Designing a nanobody against a TonB C-terminal domain

How does a binder grip a surface where acidic, basic and greasy side chains lie side by side along β-strands? It must find partners for the charges it buries, cover the nonpolar patches and satisfy exposed backbone groups, all at once. That is the problem posed by this site on a TonB C-terminal domain-containing protein from an Oxalobacteraceae bacterium.

Target sequence: MFGSVDQDIGVTMYIDSWRQKVERNGNMNYRPSAPDGAREDPVVTVSIRSDGSVEEIAIVRSSGLPEIDNAVRRIVGLYARYGAFPPDLARRYDVIEIRRIWRFDDKLRIREEMR

Starting nanobody: QVQLVESGGGLVQPGGSLRLSCAASGSNVSLTSMGWYRQAPGKQRELVAHIRIIGRTNYADSVKGRFTISRDNAKNTVYLQMNSLKPEDTAVYYCNEATFVYGKGGNLIPLEYRSWGQGTQVTVSS

Structure prediction before any mutation:
Amino acid sequence: MFGSVDQDIGVTMYIDSWRQKVERNGNMNYRPSAPDGAREDPVVTVSIRSDGSVEEIAIVRSSGLPEIDNAVRRIVGLYARYGAFPPDLARRYDVIEIRRIWRFDDKLRIREEMR
Amino acid sequence: QVQLVESGGGLVQPGGSLRLSCAASGSNVSLTSMGWYRQAPGKQRELVAHIRIIGRTNYADSVKGRFTISRDNAKNTVYLQMNSLKPEDTAVYYCNEATFVYGKGGNLIPLEYRSWGQGTQVTVSS
């Protein structure tokens, strides 16, 4: 289980804004056609650069179904760029790594691994 | 369930070398950011070396040029090669996986990390 450190509210707000955009994209564009056979929700790290571009997508824990894992990559890749870091955040940081559980029920829901 | 086991510590003379190993199971070291940390008695735990998912590395100023972090994806293992060891390197060394915010000037801020293991003791003594 992961511990977390509450550090910078600007980072927290950016991650939450990013989460909302990704959930919206997934819910507008993703339609699971596979039976409900995934044994695990995938755990995914998306690394975002200060200009909003994606540096890396790593599926740390696979869902066990290629269709779901591929959907993760497709949903993240629907945007060429996410929002750039606000100027104050961009002056301090170059990359934010965002690791979340992606739940594909009737909707895509993105959750922290720890509460 | 992820397990990270540190090994390779020991007693060494100043100027000597050691290679620490971090064997992982339940997690793939190539798909997560990994770091080596150390804690000397009476001090706070500090990050000494870090390897990103993309393979880029970062080091604390106190170890730059002497320590090298690397990983062997086939063995699912992360290494810390420690050369030119000094008495001030004496500490318990830990590995961990974490997510980070990467800042200007080499500033690394951990966001999420796993519980710490037992670590491996490194003692540099005449």
């Amino acid at each position: 289980m992961f511990g977390s450190v509450d550090q910078d509210i600007g980072v927290t707000m950016y991650i939450d804004s990013w989460r909302q955009k990704v959930e919206r994209n997934g819910n507008m564009n993703y339609r699971p056609s596979a039976p409900d056979g995934a044994r695990e929700d995938p755990v995914v790290t998306v690394s975002i650069r200060s200009d909003g571009s994606v540096e890396e997508i790593a599926i740390v824990r696979s869902s066990g179904l290629p269709e779901i894992d591929n959907a993760v990559r497709r949903i993240v890749g629907l945007y060429a760029r996410y929002g750039a870091f606000p100027p104050d955040l961009a002056r301090r940081y170059d990359v934010i790594e965002i690791r979340r559980i992606w739940r594909f029920d009737d909707k895509l829901r993105i959750r922290e691994e720890m509460r | 369930q992820v397990q990270l086991v540190e090994s390779g510590g020991g007693l060494v003379q100043p100027g000597g070398s050691l290679r620490l190993s971090c064997a992982a199971s339940g997690s793939n070291v190539s798909l997560t950011s990994m770091g080596w940390y150390r804690q000397a008695p009476g001090k706070q735990r500090e990050l000494v070396a870090h390897i990103r998912i993309i393979g880029r590395t970062n080091y604390a100023d106190s170890v730059k040029g002497r320590f090298t972090i690397s990983r062997d994806n086939a063995k699912n293992t992360v290494y810390l090669q420690m050369n030119s060891l000094k008495p001030e390197d004496t500490a318990v060394y830990y590995c961990n996986e974490a997510t980070f915010v990467y800042g200007k000037g080499g500033n690394l801020i951990p966001l999420e990390y796993r519980s710490w293991g037992q670590g491996t003791q490194v003692t540099v003594s005449s």

All structures and binding outcomes here come from computation, not experiment. Residues are numbered sequentially along each chain, not by an antibody scheme. Each variant is made from and compared with the template, the best design so far. CDR1, CDR2 and CDR3 are the binder's variable loops.

1. Problem: What happens when I54N swaps a greasy CDR2 side chain for an amide? Solution: The mutation is predicted to improve binding. The binder's Ile54 rests against the target's Glu55 and Glu56, whereas Asn54 only brushes them. A polar group is plausibly a better neighbour for carboxylates, which are costly to shield from water. This variant becomes the template.

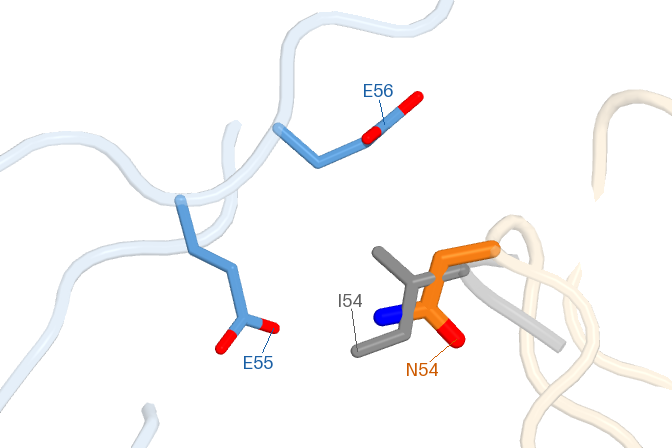
I54N beside target Glu55 and Glu56, with the old side chain gray, the new one orange and target residues blue. Throughout, dashed lines are the polar contacts of just the one model drawn; the text goes by what most predictions agree on, which may be fewer bonds.

2. Problem: How do N28I and T32N in CDR1 fare together? Solution: They are predicted to improve binding greatly, and both are kept. Binder position 32 trades a hydrogen bond to target Arg99 for one to Thr45 and settles against Val60. Ile28 grazes target Ile59 and Val60, where Asn28 has no lasting partner. The binder's Ser27 and Val29 gain backbone hydrogen bonds to target Ser62 and Ile59, although its Arg52 loses a salt bridge to Glu55. The loop appears to reseat, but neither mutation can take sole credit.

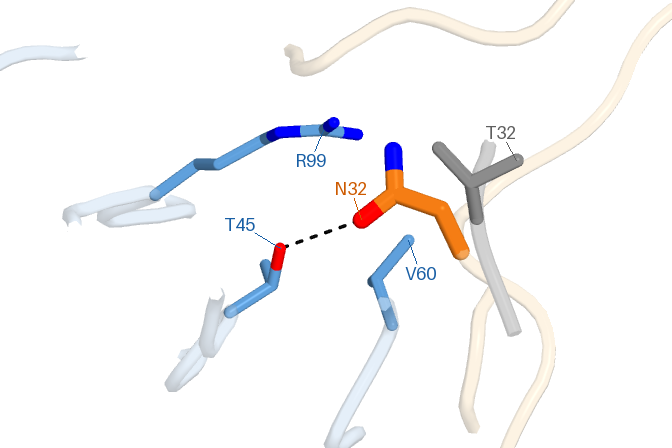
T32N with target Thr45, Val60 and Arg99.

3. Problem: What follows from V29I, N54L, T99L and Y102F, which make every CDR more hydrophobic? Solution: The set is predicted to impair binding severely. In the template, binder Val29 lies on target Ile59, Asn54 now hydrogen-bonds to Glu55, Thr99 sits against Glu97 and Arg99, and Tyr102 hydrogen-bonds to Glu97. The variant has no reliable modelled placement, so blaming the lost polar groups is only a guess.

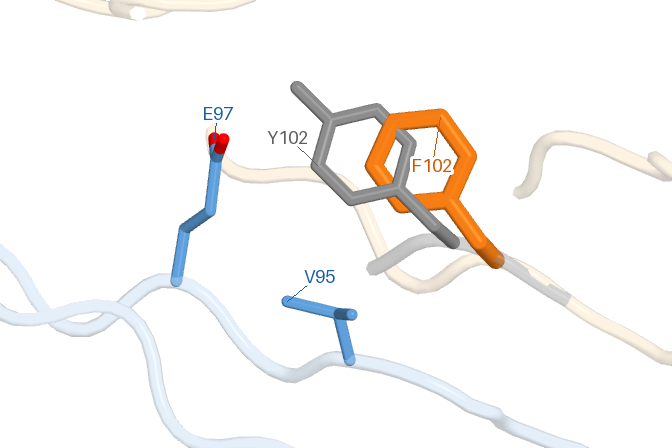
Y102F with target Val95 and Glu97.

4. Problem: How does CDR1 respond to L31I and N32K? Solution: Binding is predicted to be strongly impaired. Lys32 lacks Asn32's hydrogen bond to target Thr45 and merely skims Ile59 and Val60, while Ile31 gives up Leu31's light touch on target Ala58. The loop's backbone bonds to Ile59 and Ser62 also go. A long, charged lysine may fit poorly here, though its effect is not isolated.

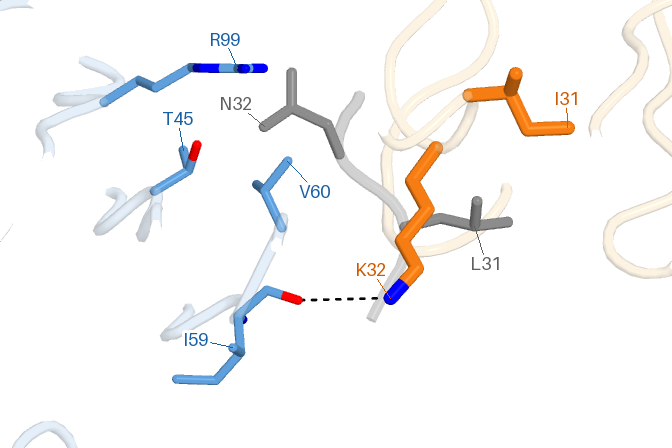
N32K and L31I with target Thr45, Ile59, Val60 and Arg99.

5. Problem: Suppose S27Y enlarges one CDR1 residue while I28V trims the next: what then? Solution: This pair is predicted to impair binding sharply. Ser27's backbone bond to target Ser62 disappears, as does Ile28's glancing contact with target Ile59 and Val60. Neither replacement finds a stable partner, and binder Val29 lets go too, suggesting that this stretch pulls away.

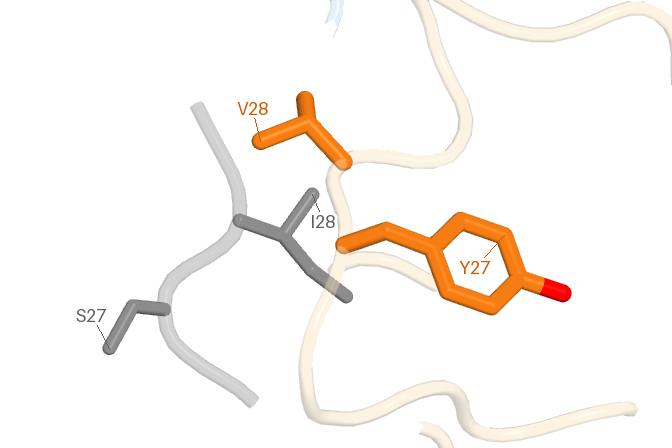
S27Y and I28V, with the old binder overlaid on the new pose and no target residue near enough to draw.

6. Problem: What do S27T in CDR1 and Y102M in CDR3 do? Solution: They are predicted to impair binding by a wide margin. Thr27 loses the backbone bond to target Ser62. Met102 keeps its backbone bonds to target Asp94 and Val95, but lacks tyrosine's packing and hydrogen bond with Glu97. Either loss could matter, and new salt bridges from binder Arg52 and Arg56 to target Glu55 do not compensate.

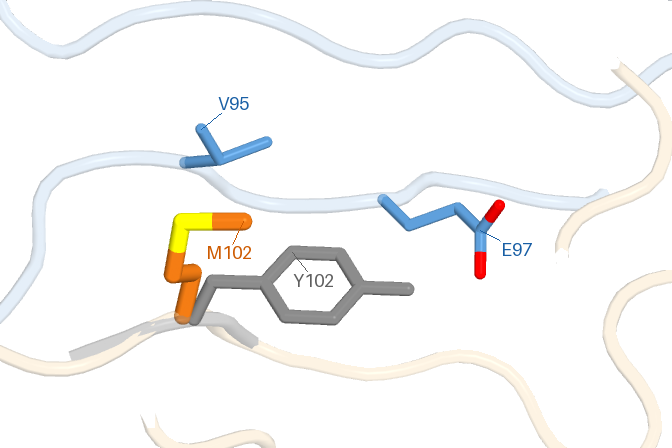
Y102M with target Val95 and Glu97.

7. Problem: What if F100K replaces a CDR3 ring with a flexible cation? Solution: This mutation alone is predicted to impair binding severely. The binder's Phe100 hydrogen-bonds to target Glu97 through its backbone, which lysine could also do in principle, yet no dependable complex emerges. Perhaps the ring supports the loop's shape.

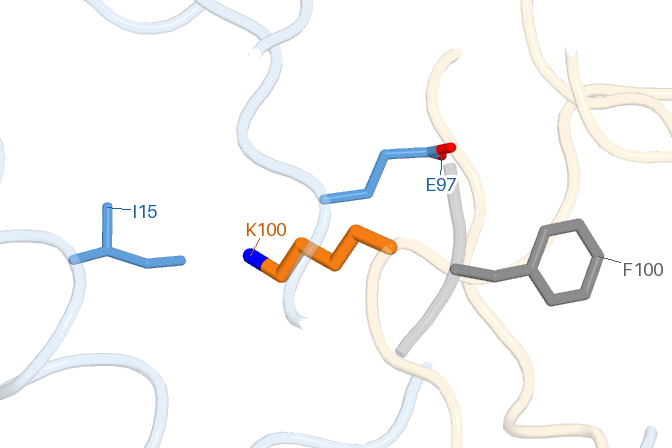
F100K with target Ile15 and Glu97.

8. Problem: How does L31R in CDR1 combine with L108P, Y113Q and R114Y in CDR3? Solution: The combination is predicted to improve binding, and all four enter the template. Where Leu31 grazes target Ala58, Arg31 hydrogen-bonds to the backbone of Ile59. Tyr114 lies against target Arg99, Glu113 and Arg115, giving up Arg114's salt bridge to Glu113 but removing a positive charge beside Arg99. Gln113 lightly meets target Phe2 and Arg115, while position 108 stays clear. Charge relief may help, as may the restored bridge from binder Arg52 to Glu55, but no cause is isolated. The backbone bonds of binder Ser27 and Val29 vanish, so they are evidently not indispensable.

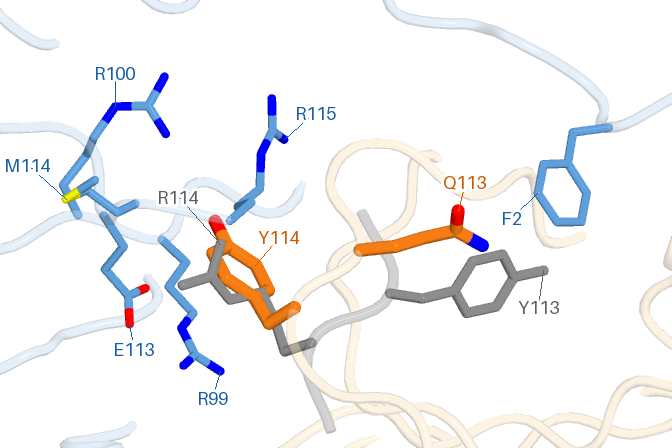
R114Y and Y113Q with target Phe2, Arg99, Arg100, Glu113, Met114 and Arg115.

9. Problem: Where do F100Y and V101L, two modest enlargements in CDR3, lead? Solution: Predicted binding is essentially unchanged, and the template stays. Tyr100 keeps the backbone bonds to target Glu97, and Leu101 covers the same target patch as Val101: Val5, Val11, Tyr93 and Ile96. Preserving an aromatic residue followed by an aliphatic one seems sufficient.

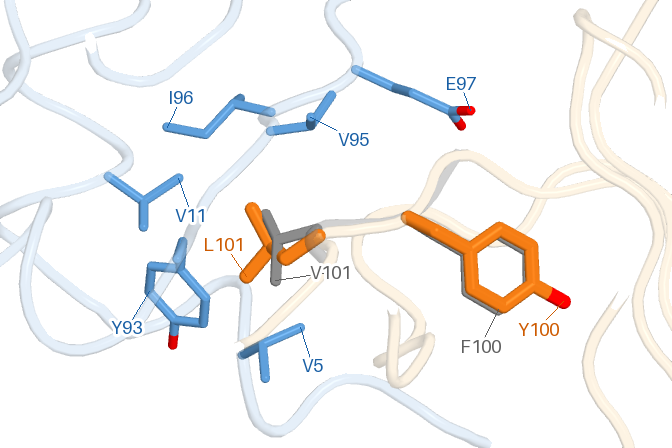
V101L and F100Y with target Val5, Val11, Tyr93, Val95, Ile96 and Glu97.

10. Problem: What is the effect of adding a methyl group to CDR3 with G103A? Solution: It is predicted to leave binding about the same and is not adopted. Glycine and alanine both just skirt target Arg92, Tyr93 and Asp94. There appears to be room for the methyl, but little for it to grip.

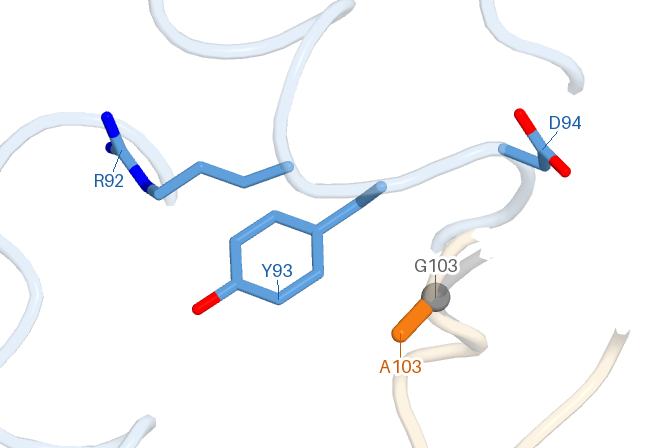
G103A with target Arg92, Tyr93 and Asp94.

11. Problem: How do two CDR3 leucines, P108L and Y114L, perform? Solution: The variant is predicted to impair binding heavily. Leu114 still meets target Arg99 but loses tyrosine's contacts with Glu113 and Arg115. A broad, polar-tipped ring probably suits these long charged side chains better. Position 108 has no steady partner either way, although removing proline could loosen the loop.

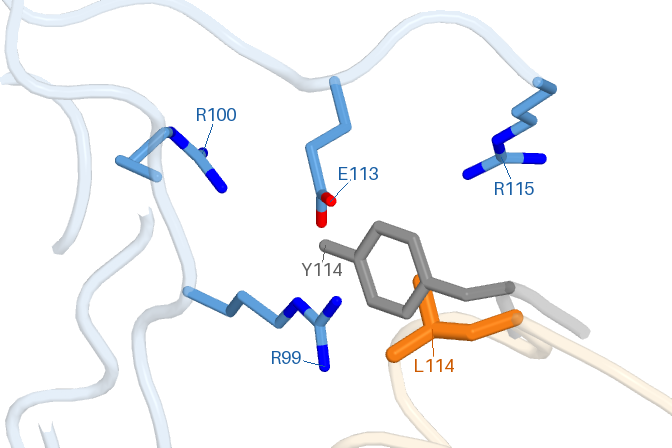
Y114L with target Arg99, Arg100, Glu113 and Arg115.

12. Problem: What comes of Y102D with L111V in CDR3? Solution: Together they are predicted to impair binding greatly. Asp102 retains the backbone bonds but loses the ring's contact with target Val95 and Glu97, along with the hydrogen bond to Glu97. Its charge may also be unwelcome near target Asp94 and Glu97. Val111 exchanges Leu111's firm contact with target Val5 for faint ones, so the blame may be shared.

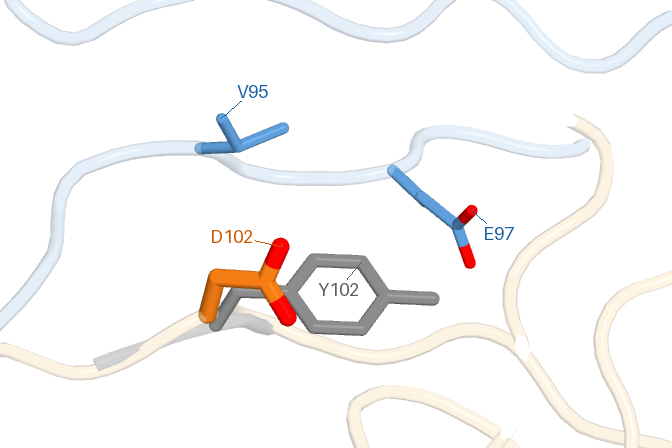
Y102D with target Val95 and Glu97.

13. Problem: What does F100L do, keeping this CDR3 residue hydrophobic without its ring? Solution: Leucine is predicted to impair binding strongly. The backbone bonds to target Glu97 survive, and binder Asn32 switches from target Arg99 to Thr45, so the contacts hardly explain the drop. Since lysine also fares badly and tyrosine is tolerated, position 100 probably needs an aromatic ring.

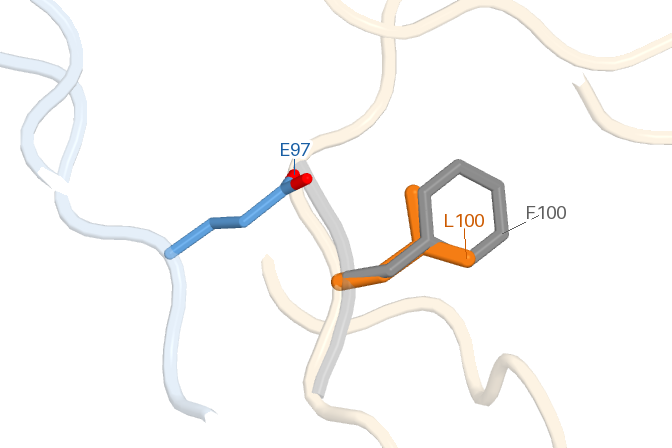
F100L with target Glu97.

14. Problem: How does CDR3 take to T99Y and E112H? Solution: Predicted binding is severely impaired. Tyr99 stays against target Arg99 but loses Thr99's contact with target Glu97. His112 ends the binder's like-charge encounter with the target's own Glu112, yet forfeits the salt bridge to target Arg100. Added bulk, the lost bridge or both may be responsible.

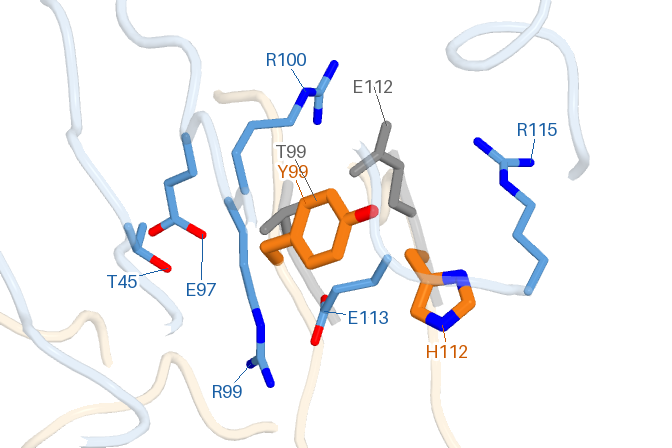
T99Y and E112H with target Thr45, Glu97, Arg99, Arg100, Glu113 and Arg115.

15. Problem: What about I53L in CDR2 with T99L in CDR3? Solution: These mutations are predicted to impair binding, though less drastically than the previous pair. Leu53 keeps target Glu56 but exchanges Ala58 for Thr45 and Glu97, while Leu99 has the same partners as Thr99. The cost may be indirect, since binder Asn32, Val101 and Glu112 lose their respective links to target Arg99, Val11 and Arg100.

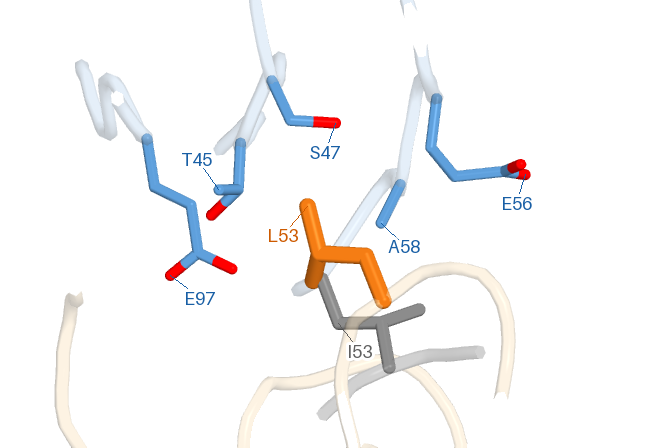
I53L with target Thr45, Ser47, Glu56, Ala58 and Glu97.

16. Problem: What happens when G105Q gives a CDR3 glycine a long polar side chain? Solution: No appreciable change in binding is predicted, so the template stands. Gly105 only grazes target Asp94, and Gln105 makes no persistent contact, presumably because it faces solvent.

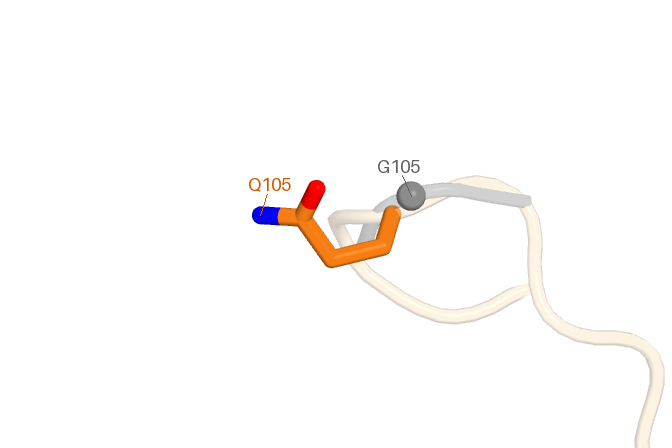
G105Q, with no target residue close enough to draw.

17. Problem: How do two CDR3 tyrosines, T99Y and L111Y, work out? Solution: They are predicted to impair binding greatly. Tyr99 leaves target Glu97 and hydrogen-bonds to Glu113. Tyr111 keeps target Val5 and adds Ile15 and a hydrogen bond to the Glu97 backbone. Meanwhile, binder Glu112 and Tyr114 lose hold of target Arg115. The new bonds may come at the price of a distorted fit.

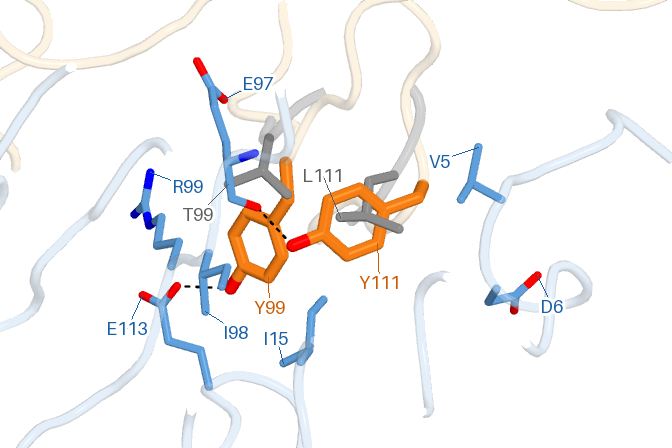
L111Y and T99Y with target Val5, Asp6, Ile15, Glu97, Ile98, Arg99 and Glu113.

The best design overall is variant 8, which carries N28I, L31R, T32N, I54N, L108P, Y113Q and R114Y. Together these are predicted to improve binding greatly over the start, and the interface is modelled with confidence.

Final sequence: QVQLVESGGGLVQPGGSLRLSCAASGSIVSRNSMGWYRQAPGKQRELVAHIRINGRTNYADSVKGRFTISRDNAKNTVYLQMNSLKPEDTAVYYCNEATFVYGKGGNPIPLEQYSWGQGTQVTVSS

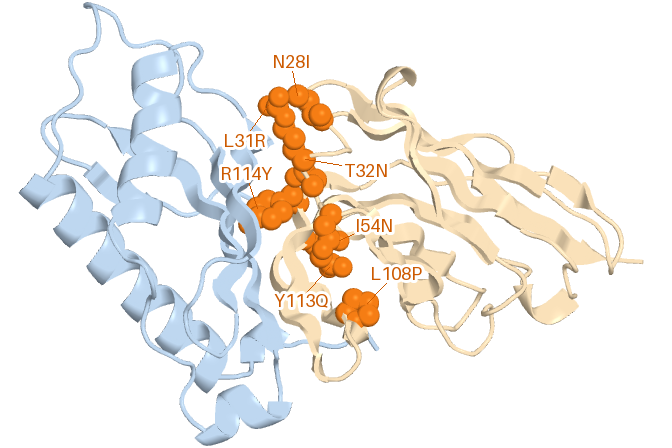
The whole final complex, with the target pale blue, the binder pale orange and side chains that differ from the start as orange spheres.

What, then, does this target want? The predictions favor a CDR3 whose backbone pairs with target Asp94, Val95 and Glu97 through binder positions 100 and 102. They favor an aromatic ring at 100, an aliphatic side chain at 101 for the target's greasy patch, and probably tyrosine at 102 and 114. Around this core, binder Arg52, Glu97, Lys104 and Glu112 form salt bridges with target Glu55, Arg99, Asp94 and Arg100, respectively. The best design also has polar residues at 31, 32 and 54, while its framework Tyr37, Arg45 and Trp116 gather around target Phe2.

The clearest thing to avoid is losing the ring at binder position 100. The predictions also disfavor larger residues at 99, replacements for Tyr102 or Tyr114, and lysine at 32, although that evidence comes only from combined mutations. Changes tried at 103 and 105 offer no predicted gain, and extra hydrogen bonds alone do not mark a favored design.